Reshaping a nanobody against toxin RelE

The target was toxin RelE, with this sequence: MSDAPTDSPAPYRVEVASPARRDLQRLPSRIVHAVIEFISGPLAGNPHRLSKPLRNDLAGLHSARRGDYRVLLRIDDPNHTIVVVRIDHRAHAYRT

The starting nanobody, numbered sequentially rather than by an antibody scheme, was: EVQLVESGGGLVQAGGSLRLSCVASGITFSNAAMAWYRQPPGNERDWVATILADMEFYADSVKGRFTVSRDNAKNTLYLQMNSLEPEDTATYYCWDRGRDIWGQGTLVTVSS

Folding the sequences together gives this model.
């Protein structure tokens, strides 16, 4: 059981775009579980702190890294929503 | 305050079915990540299923037998458990991942 401080911002809502849905379907269940926990917990809690804006062809998107995971997302602040567009897991790329 | 309350547990024979409910107060579920975990007697809490947006994910041990769903109008998360086995005996918890809030659990006992 955890206590969220009263100062913590509300977590962002999470949407998953079609490419990321396909990415998740290719990953083993344990990896999917770990990725979902990262996205739904820390990343959704403060996406601006835990991601970096991208440039050039990827402007408007952000990249978040956690160990072997890389999550590409769009942050929609007016709707308090993150949209996950791609998920990479280098340690298991061979096992697609 | 946000609270989660599980219900629907009980005693069931192997091969039977149960549907668990988790009612939330103080939040709206819409697109929130919600999960079911279970803790078998004397063991650690194990992941069972997660619903994120309209996507469903399952632990290998329950795939094909359990279905997670939610009804946003009723602010309720469900776990439909079919073809129950004695190994499914556990206290089942729902979890709001984004707020890191757990319910108090509902006991499921599957007899052989």
């Amino acid at each position: 059981m955890s206590d969220a401080p009263t100062d913590s911002p509300a977590p962002y809502r999470v949407e998953v775009a079609s490419p990321a849905r396909r990415d998740l379907q290719r990953l083993p269940s344990r990896i999917v579980h770990a990725v979902i926990e990262f996205i739904s917990g820390p990343l959704a809690g403060n996406p601006h702190r835990l991601s970096k804006p991208l440039r050039n062809d990827l402007a408007g998107l952000h990249s978040a890294r956690r160990g072997d995971y890389r999550v590409l997302l769009r942050i929609d602040d007016p709707n308090h929503t993150i949209v996950v567009v791609r998920i990479d897991h280098r340690a298991h790329a061979y096992r697609t | 305050e946000v609270q989660l309350v599980e219900s629907g547990g009980g005693l069931v024979q192997a091969g039977g079915s149960l549907r668990l409910s988790c009612v939330a107060s103080g939040i709206t579920f819409s697109n929130a990540a919600m999960a079911w975990y279970r803790q078998p007697p004397g063991n650690e809490r194990d992941w069972v299923a997660t619903i994120l947006a309209d996507m469903e994910f399952y632990a290998d041990s329950v795939k094909g037998r359990f279905t997670v769903s939610r009804d946003n109008a009723k602010n309720t998360l469900y776990l439909q458990m079919n073809s129950l086995e004695p190994e499914d005996t556990a206290t089942y918890y729902c979890w709001d991942r984004g707020r890191d809030i757990w319910g108090q659990g509902t006991l499921v006992t599957v007899s052989s």

Every structure and binding outcome here came from computation rather than experiment.

The first variant tried p.Phe57Trp with p.Arg97Lys, and predicted binding dropped sharply. Binder Phe57, in CDR2, had rested against target Leu24, Val32 and Ile36. Binder Arg97, in CDR3, had lain along target Glu37, Ser40 and Gly41 and hydrogen-bonded to the Glu37 backbone. The variant could not be placed reliably on the target, so neither the bulkier ring nor the shorter side chain could be singled out.

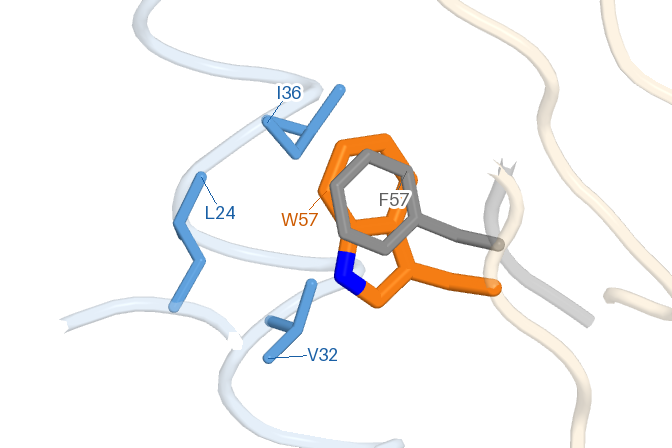
The p.Phe57Trp replacement, with the old side chain in gray, the new one in orange, and target Leu24, Val32 and Ile36 in blue. Here and below, any dashes link polar atoms that lie close in one sampled model; the description keeps to bonds found in a majority of the models.

With p.Asn31Gln in CDR1, modelled engagement of the target persisted about unchanged. The asparagine had only brushed target Arg13, Val14 and Glu15, while the longer glutamine settled against Arg13. That contact apparently added little, and the starting design remained the current lead.

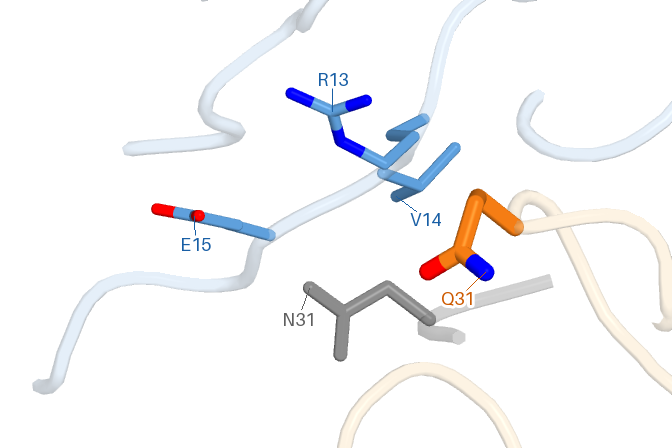
The p.Asn31Gln replacement beside target Arg13, Val14 and Glu15.

As a result of p.Ser30Asn and p.Leu52Arg, much predicted affinity was lost. Binder Ser30, in CDR1, had only grazed target Arg13, but Leu52, in CDR2, had sat against target Val14, Val16 and Ile36. No dependable pose emerged, though pushing a charge into that hydrophobic patch was a plausible cause.

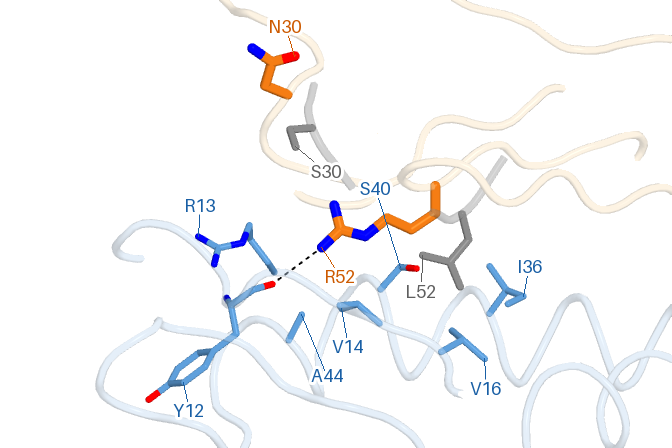
The p.Leu52Arg and p.Ser30Asn replacements near target Arg13, Val14, Val16 and Ile36.

The binder bearing p.Ala53Gln in CDR2 outperformed the current lead in the prediction and took its place. Alanine had scarcely reached target Val14, whereas glutamine hydrogen-bonded to target Arg21 and the backbone of Val16. Its long, amide-tipped side chain probably suited the polar groups along this target strand. Elsewhere, binder Arg97 gained a salt bridge to target Glu37, and binder Arg99 left target Pro11.

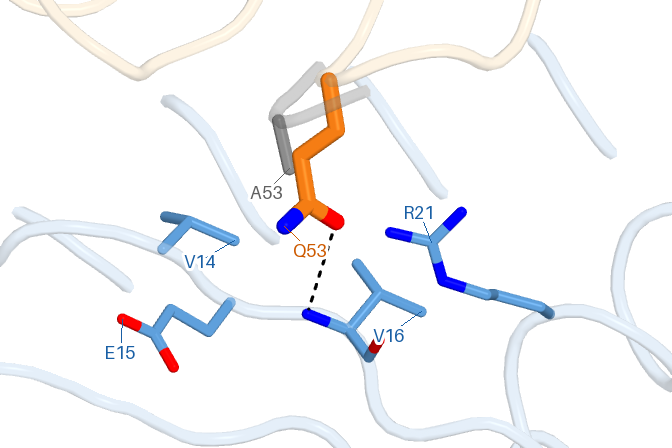
The p.Ala53Gln replacement with target Val14, Glu15, Val16 and Arg21.

The next variant tried p.Arg97Trp and p.Gly98Asn in CDR3, and binding dropped, per the model. Tryptophan still touched target Glu37 and Ser40, but lacked arginine's salt bridge and backbone hydrogen bond to Glu37. Binder Trp95 also lost its contact with that glutamate. The new Asn98 leaned on target Pro11, which apparently did not compensate.

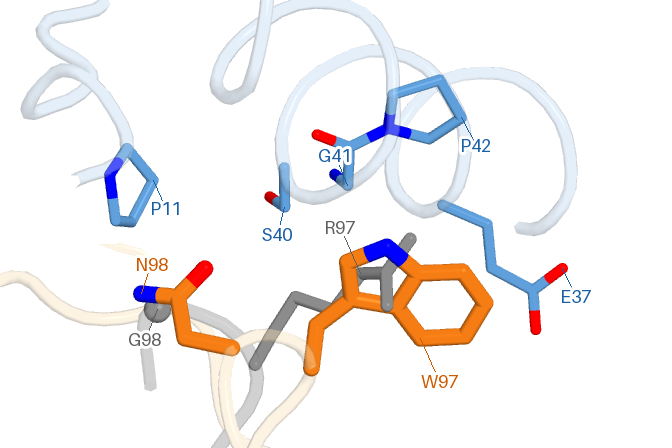
The p.Arg97Trp and p.Gly98Asn replacements with target Pro11, Glu37, Ser40 and Gly41.

With p.Phe57Tyr and p.Tyr58Trp in CDR2, predicted engagement waned. Binder Tyr57 kept target Val32 and Ile36 but lost Leu24, as did binder Met55. At binder position 58, a backbone hydrogen bond to target Ser29 faded to a glancing touch. Either the thinner hydrophobic packing or the missing bond could have mattered.

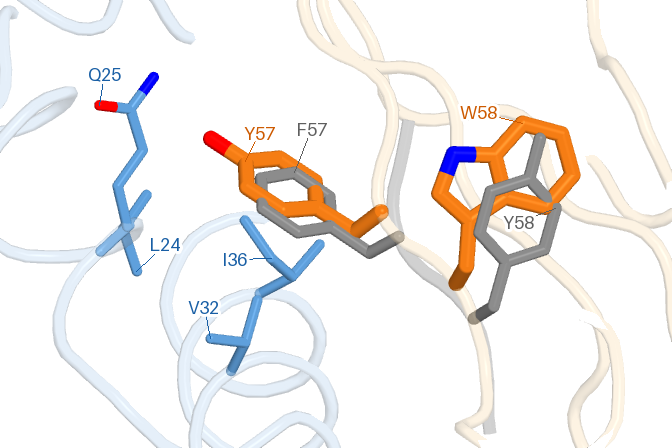
The p.Phe57Tyr and p.Tyr58Trp replacements with target Leu24, Gln25, Val32 and Ile36.

As a result of p.Asn31Phe and p.Leu52Trp, a great deal of predicted affinity was gained, and this variant became the current lead. In the previous lead, binder Leu52 had held only target Ile36. Tryptophan spread across target Val14, Val16, Leu24, Ile36, Ile39 and Ser40, spanning strand and helices. Binder Gln53 moved its hydrogen bond from the backbone of target Val16 to that of Val14, and binder Arg97 lost its salt bridge. Since Phe31 made no lasting contact, the broad ring at 52 was the likelier cause, although neither replacement was tested alone.

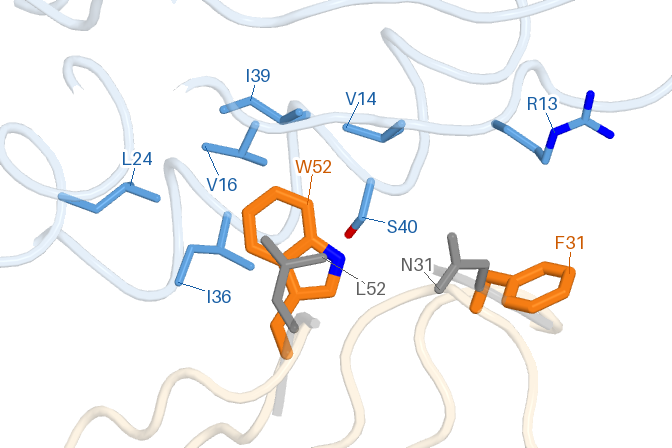
The p.Leu52Trp and p.Asn31Phe replacements with target Val14, Val16, Leu24, Ile36, Ile39 and Ser40.

The binder bearing p.Tyr58Phe and p.Arg97Tyr was predicted to underperform the current lead by a wide margin. Position 58 again lost its backbone hydrogen bond to target Ser29. Binder Tyr97 lay against target His33 and Glu37, giving up Ser40 and Gly41. A rigid, neutral ring may have been a poor substitute for flexible arginine beside an acidic residue.

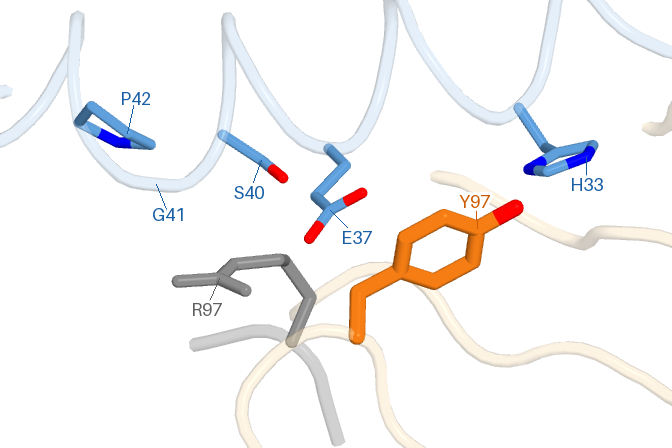
The p.Arg97Tyr replacement with target His33, Glu37, Ser40 and Gly41.

Another variant tried p.Phe57Leu alone, and modelled binding dropped. Leucine touched target Val32 and His33 but no longer reached Leu24, Gln25 or Ile36, and binder Trp52 also lost target Leu24. A new salt bridge from binder framework Asp46 to target Arg30 apparently failed to offset the reduced packing.

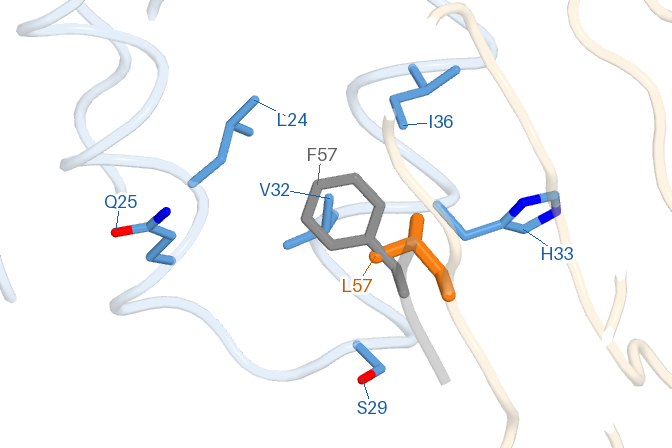
The p.Phe57Leu replacement with target Leu24, Gln25, Val32, His33 and Ile36.

Computed engagement by the p.Trp52Tyr and p.Asp54Trp variant waned markedly. Tyrosine retained target Val16, Ile36, Ile39 and Ser40 but missed Val14 and Leu24. Binder position 54, in CDR2, had no stable contact before or after. The smaller ring at 52 probably covered the patch less well, though removing the charge at 54 may also have contributed.

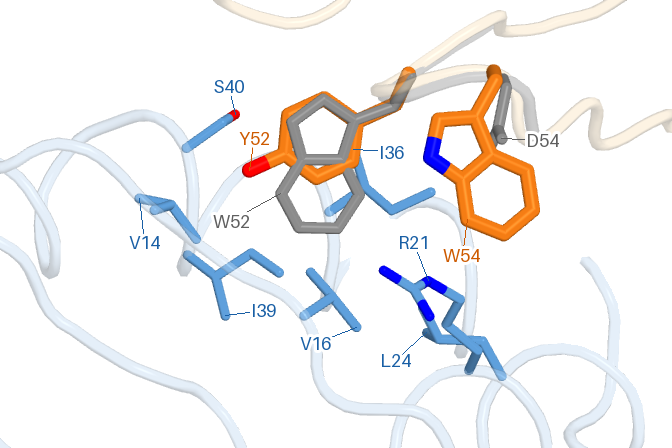
The p.Trp52Tyr and p.Asp54Trp replacements with target Val14, Val16, Arg21, Leu24 and Ile36.

With p.Met55Tyr and p.Arg97Lys, much predicted affinity was lost. Binder Met55, in CDR2, had nestled against target Arg21 and Leu24, where a stiff ring might fit less easily than a pliable chain. With no trustworthy pose for the variant, contacts could not explain the result.

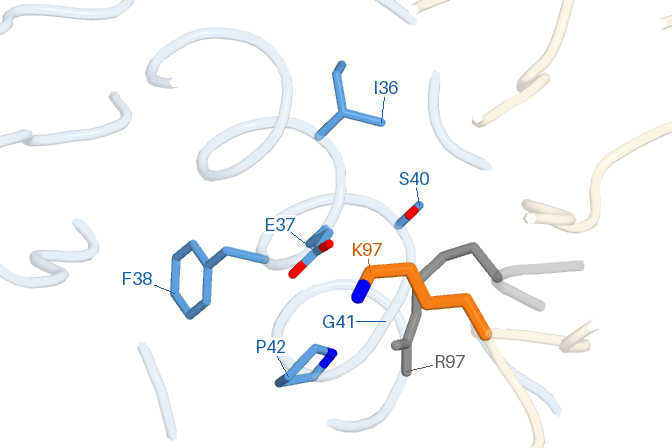
The p.Arg97Lys replacement with target Glu37, Ser40 and Gly41.

The binder bearing p.Met55Thr and p.Phe57Asn fell far below the current lead in the model. Threonine lost target Leu24 and hardly reached Arg21. Asparagine hydrogen-bonded to target Ser29 but gave up Leu24, Gln25 and Ile36, while binder Asp60 lost its own bond to that serine. Small polar residues seemed a poor trade for hydrophobic cover here.

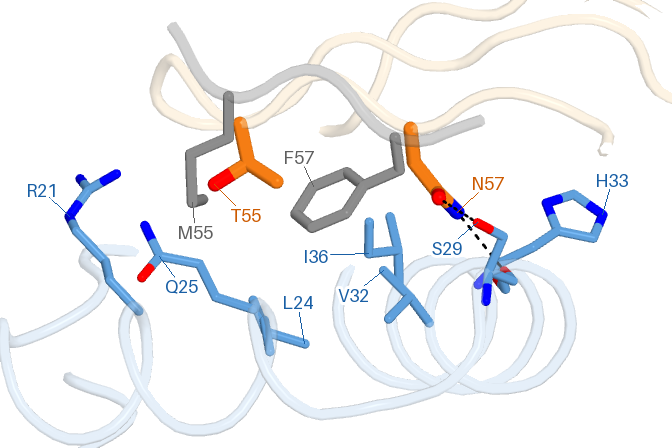
The p.Phe57Asn and p.Met55Thr replacements with target Arg21, Leu24, Ser29, Val32 and Ile36.

The next variant tried p.Phe57Leu with p.Trp95Ile, and predicted binding dropped steeply. Binder Leu57 met target Val32, His33 and Ile36, while Ile95, in CDR3, lost the contact that tryptophan had made with target Glu37. Because p.Phe57Leu alone had cost less, removing the large ring at 95 probably added to the damage.

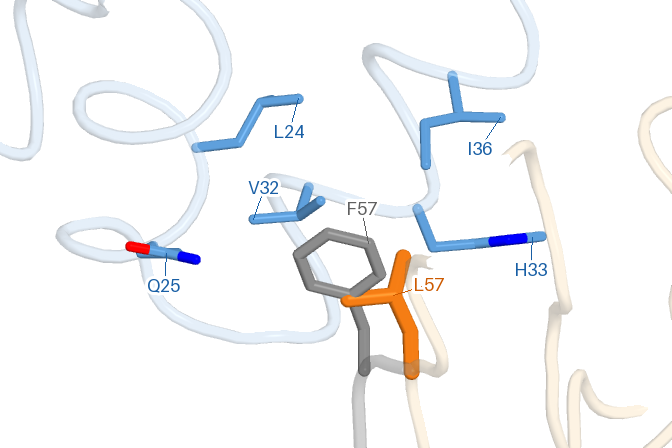
The p.Phe57Leu replacement among target Leu24, Val32, His33 and Ile36.

Modelled engagement by the p.Ala33Pro and p.Arg97Lys variant waned. Proline, in CDR1, pressed on target Ile36 and Ser40, which alanine had only skimmed. Lysine kept target Glu37 but lost Ser40 and Gly41. Positive charge alone may not have been enough at 97, although proline could also have strained its loop.

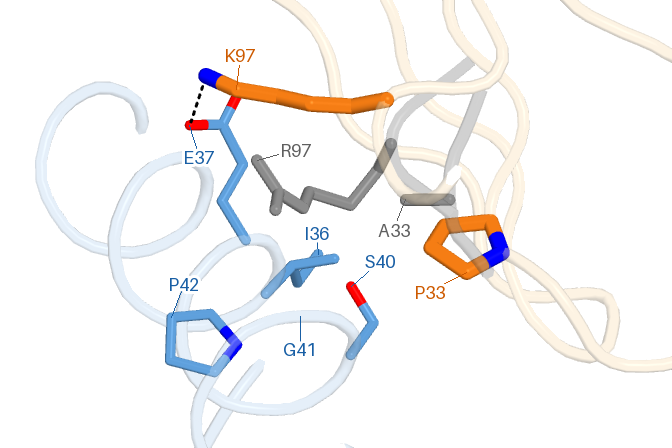
The p.Arg97Lys and p.Ala33Pro replacements with target Ile36, Glu37, Ser40 and Gly41.

As a result of p.Trp52Asp and p.Arg97Glu, predicted affinity suffered a large loss. The variant had no reliable pose, but chemistry suggested two problems. Aspartate put a small charged group where tryptophan had covered a hydrophobic patch, and glutamate brought a like charge toward target Glu37.

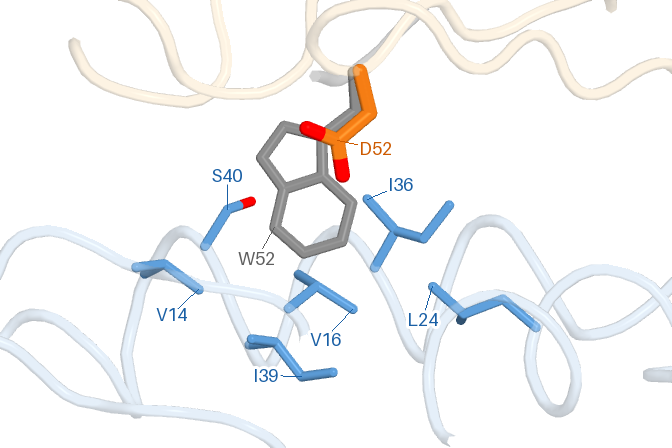
The p.Trp52Asp replacement, laid onto the earlier design's pose, with target Val14, Val16, Leu24, Ile36 and Ile39.

The binder bearing p.Ala33Gly underperformed the current lead in the prediction. Alanine's light touch on target Ile36 and Ser40 vanished, and binder Thr50 also lost target Ile36, although binder Arg97 regained its salt bridge. The methyl group may have filled a small gap, or glycine may have loosened the loop.

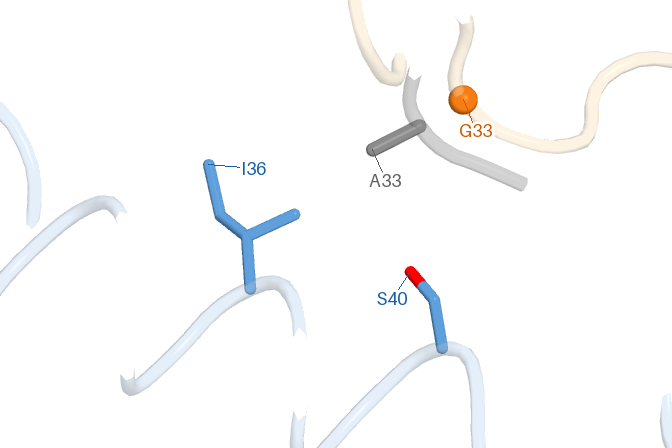
The p.Ala33Gly replacement with target Ile36 and Ser40.

Another variant tried p.Trp52Leu with p.Gln53Tyr, and binding dropped heavily, per the model. Leucine made only faint contact with target Val16, Ile36, Ile39 and Ser40. Tyrosine kept a hydrogen bond to the target Val14 backbone, but the bond to target Arg21 disappeared. The underfilled patch at binder position 52 again seemed the likelier problem.

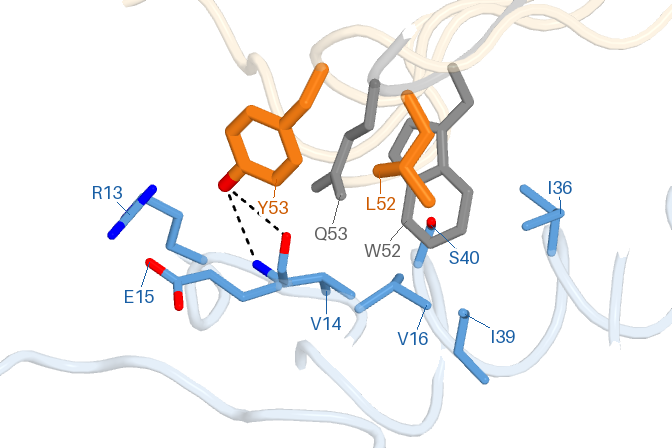
The p.Trp52Leu and p.Gln53Tyr replacements with target Val14, Val16, Ile36, Ile39 and Ser40.

Predicted engagement by the p.Phe57Leu and p.Asp100Glu variant intensified, making it the current lead. Leucine traded target Leu24 and Gln25 for His33 while keeping Val32 and Ile36. Binder Ala32 and Ala33 picked up target Ser40, and binder Asp46 formed a salt bridge with target Arg30, though binder Tyr37 lost its hydrogen bond to target Glu37. Since p.Phe57Leu alone had fared worse, p.Asp100Glu appeared to make the difference in this pairing. Yet this CDR3 position had no persistent target contact before or after, so the contacts did not explain how.

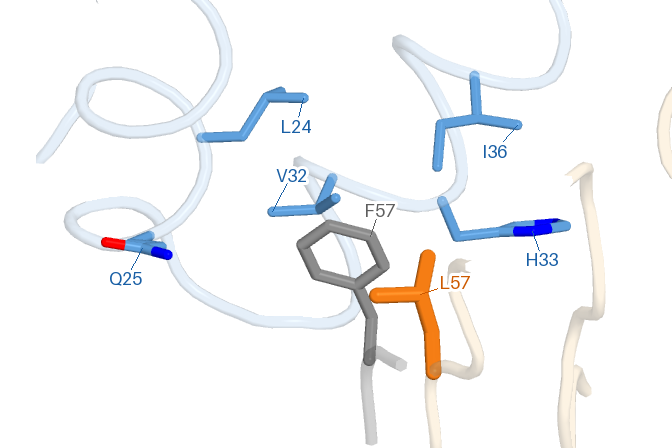
The p.Phe57Leu replacement beside target Leu24, Gln25, Val32, His33 and Ile36.

That variant was the best overall and was predicted to bind far better than the start. It carried p.Asn31Phe, p.Leu52Trp, p.Ala53Gln, p.Phe57Leu and p.Asp100Glu.

Its sequence was: EVQLVESGGGLVQAGGSLRLSCVASGITFSFAAMAWYRQPPGNERDWVATIWQDMELYADSVKGRFTVSRDNAKNTLYLQMNSLEPEDTATYYCWDRGREIWGQGTLVTVSS

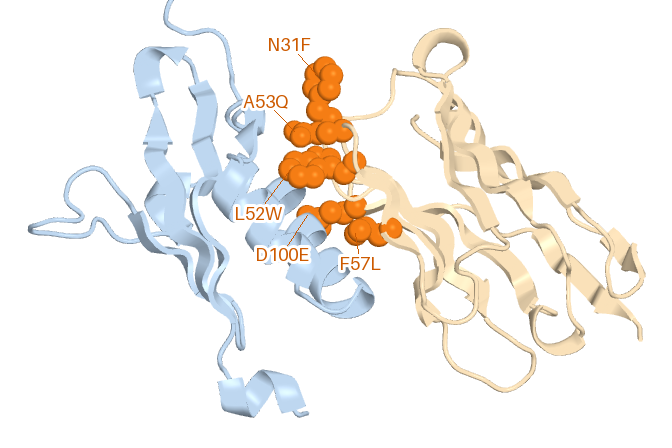
The whole final complex, with the target in pale blue, the binder in pale orange and the side chains that differ from the start as orange spheres.

Against RelE, the predictions favored a broad hydrophobic side chain at binder position 52, with tryptophan covering target Val14, Val16, Ile36 and Ile39. Beside it, they favored glutamine at 53 to hydrogen-bond with the target strand. Binder Met55 and a nonpolar residue at 57, facing target Val32 and Ile36, completed the CDR2 surface. Leucine at 57 beat phenylalanine only in company with Glu100.

Around target Glu37, the predictions favored keeping the binder's large Trp95 and long, positive Arg97. Every variant that replaced that arginine fared worse, though each carried a second replacement. The best design also kept small Ala33 by target Ser40, the backbone bond from Tyr58 to target Ser29, and framework Tyr37, Asp46 and Trp47 along the target helix bearing Arg30 and His33. The predictions went against variants with charged or smaller residues at 52, small polar residues at 55 and 57, bulkier rings at 57, or glycine at 33.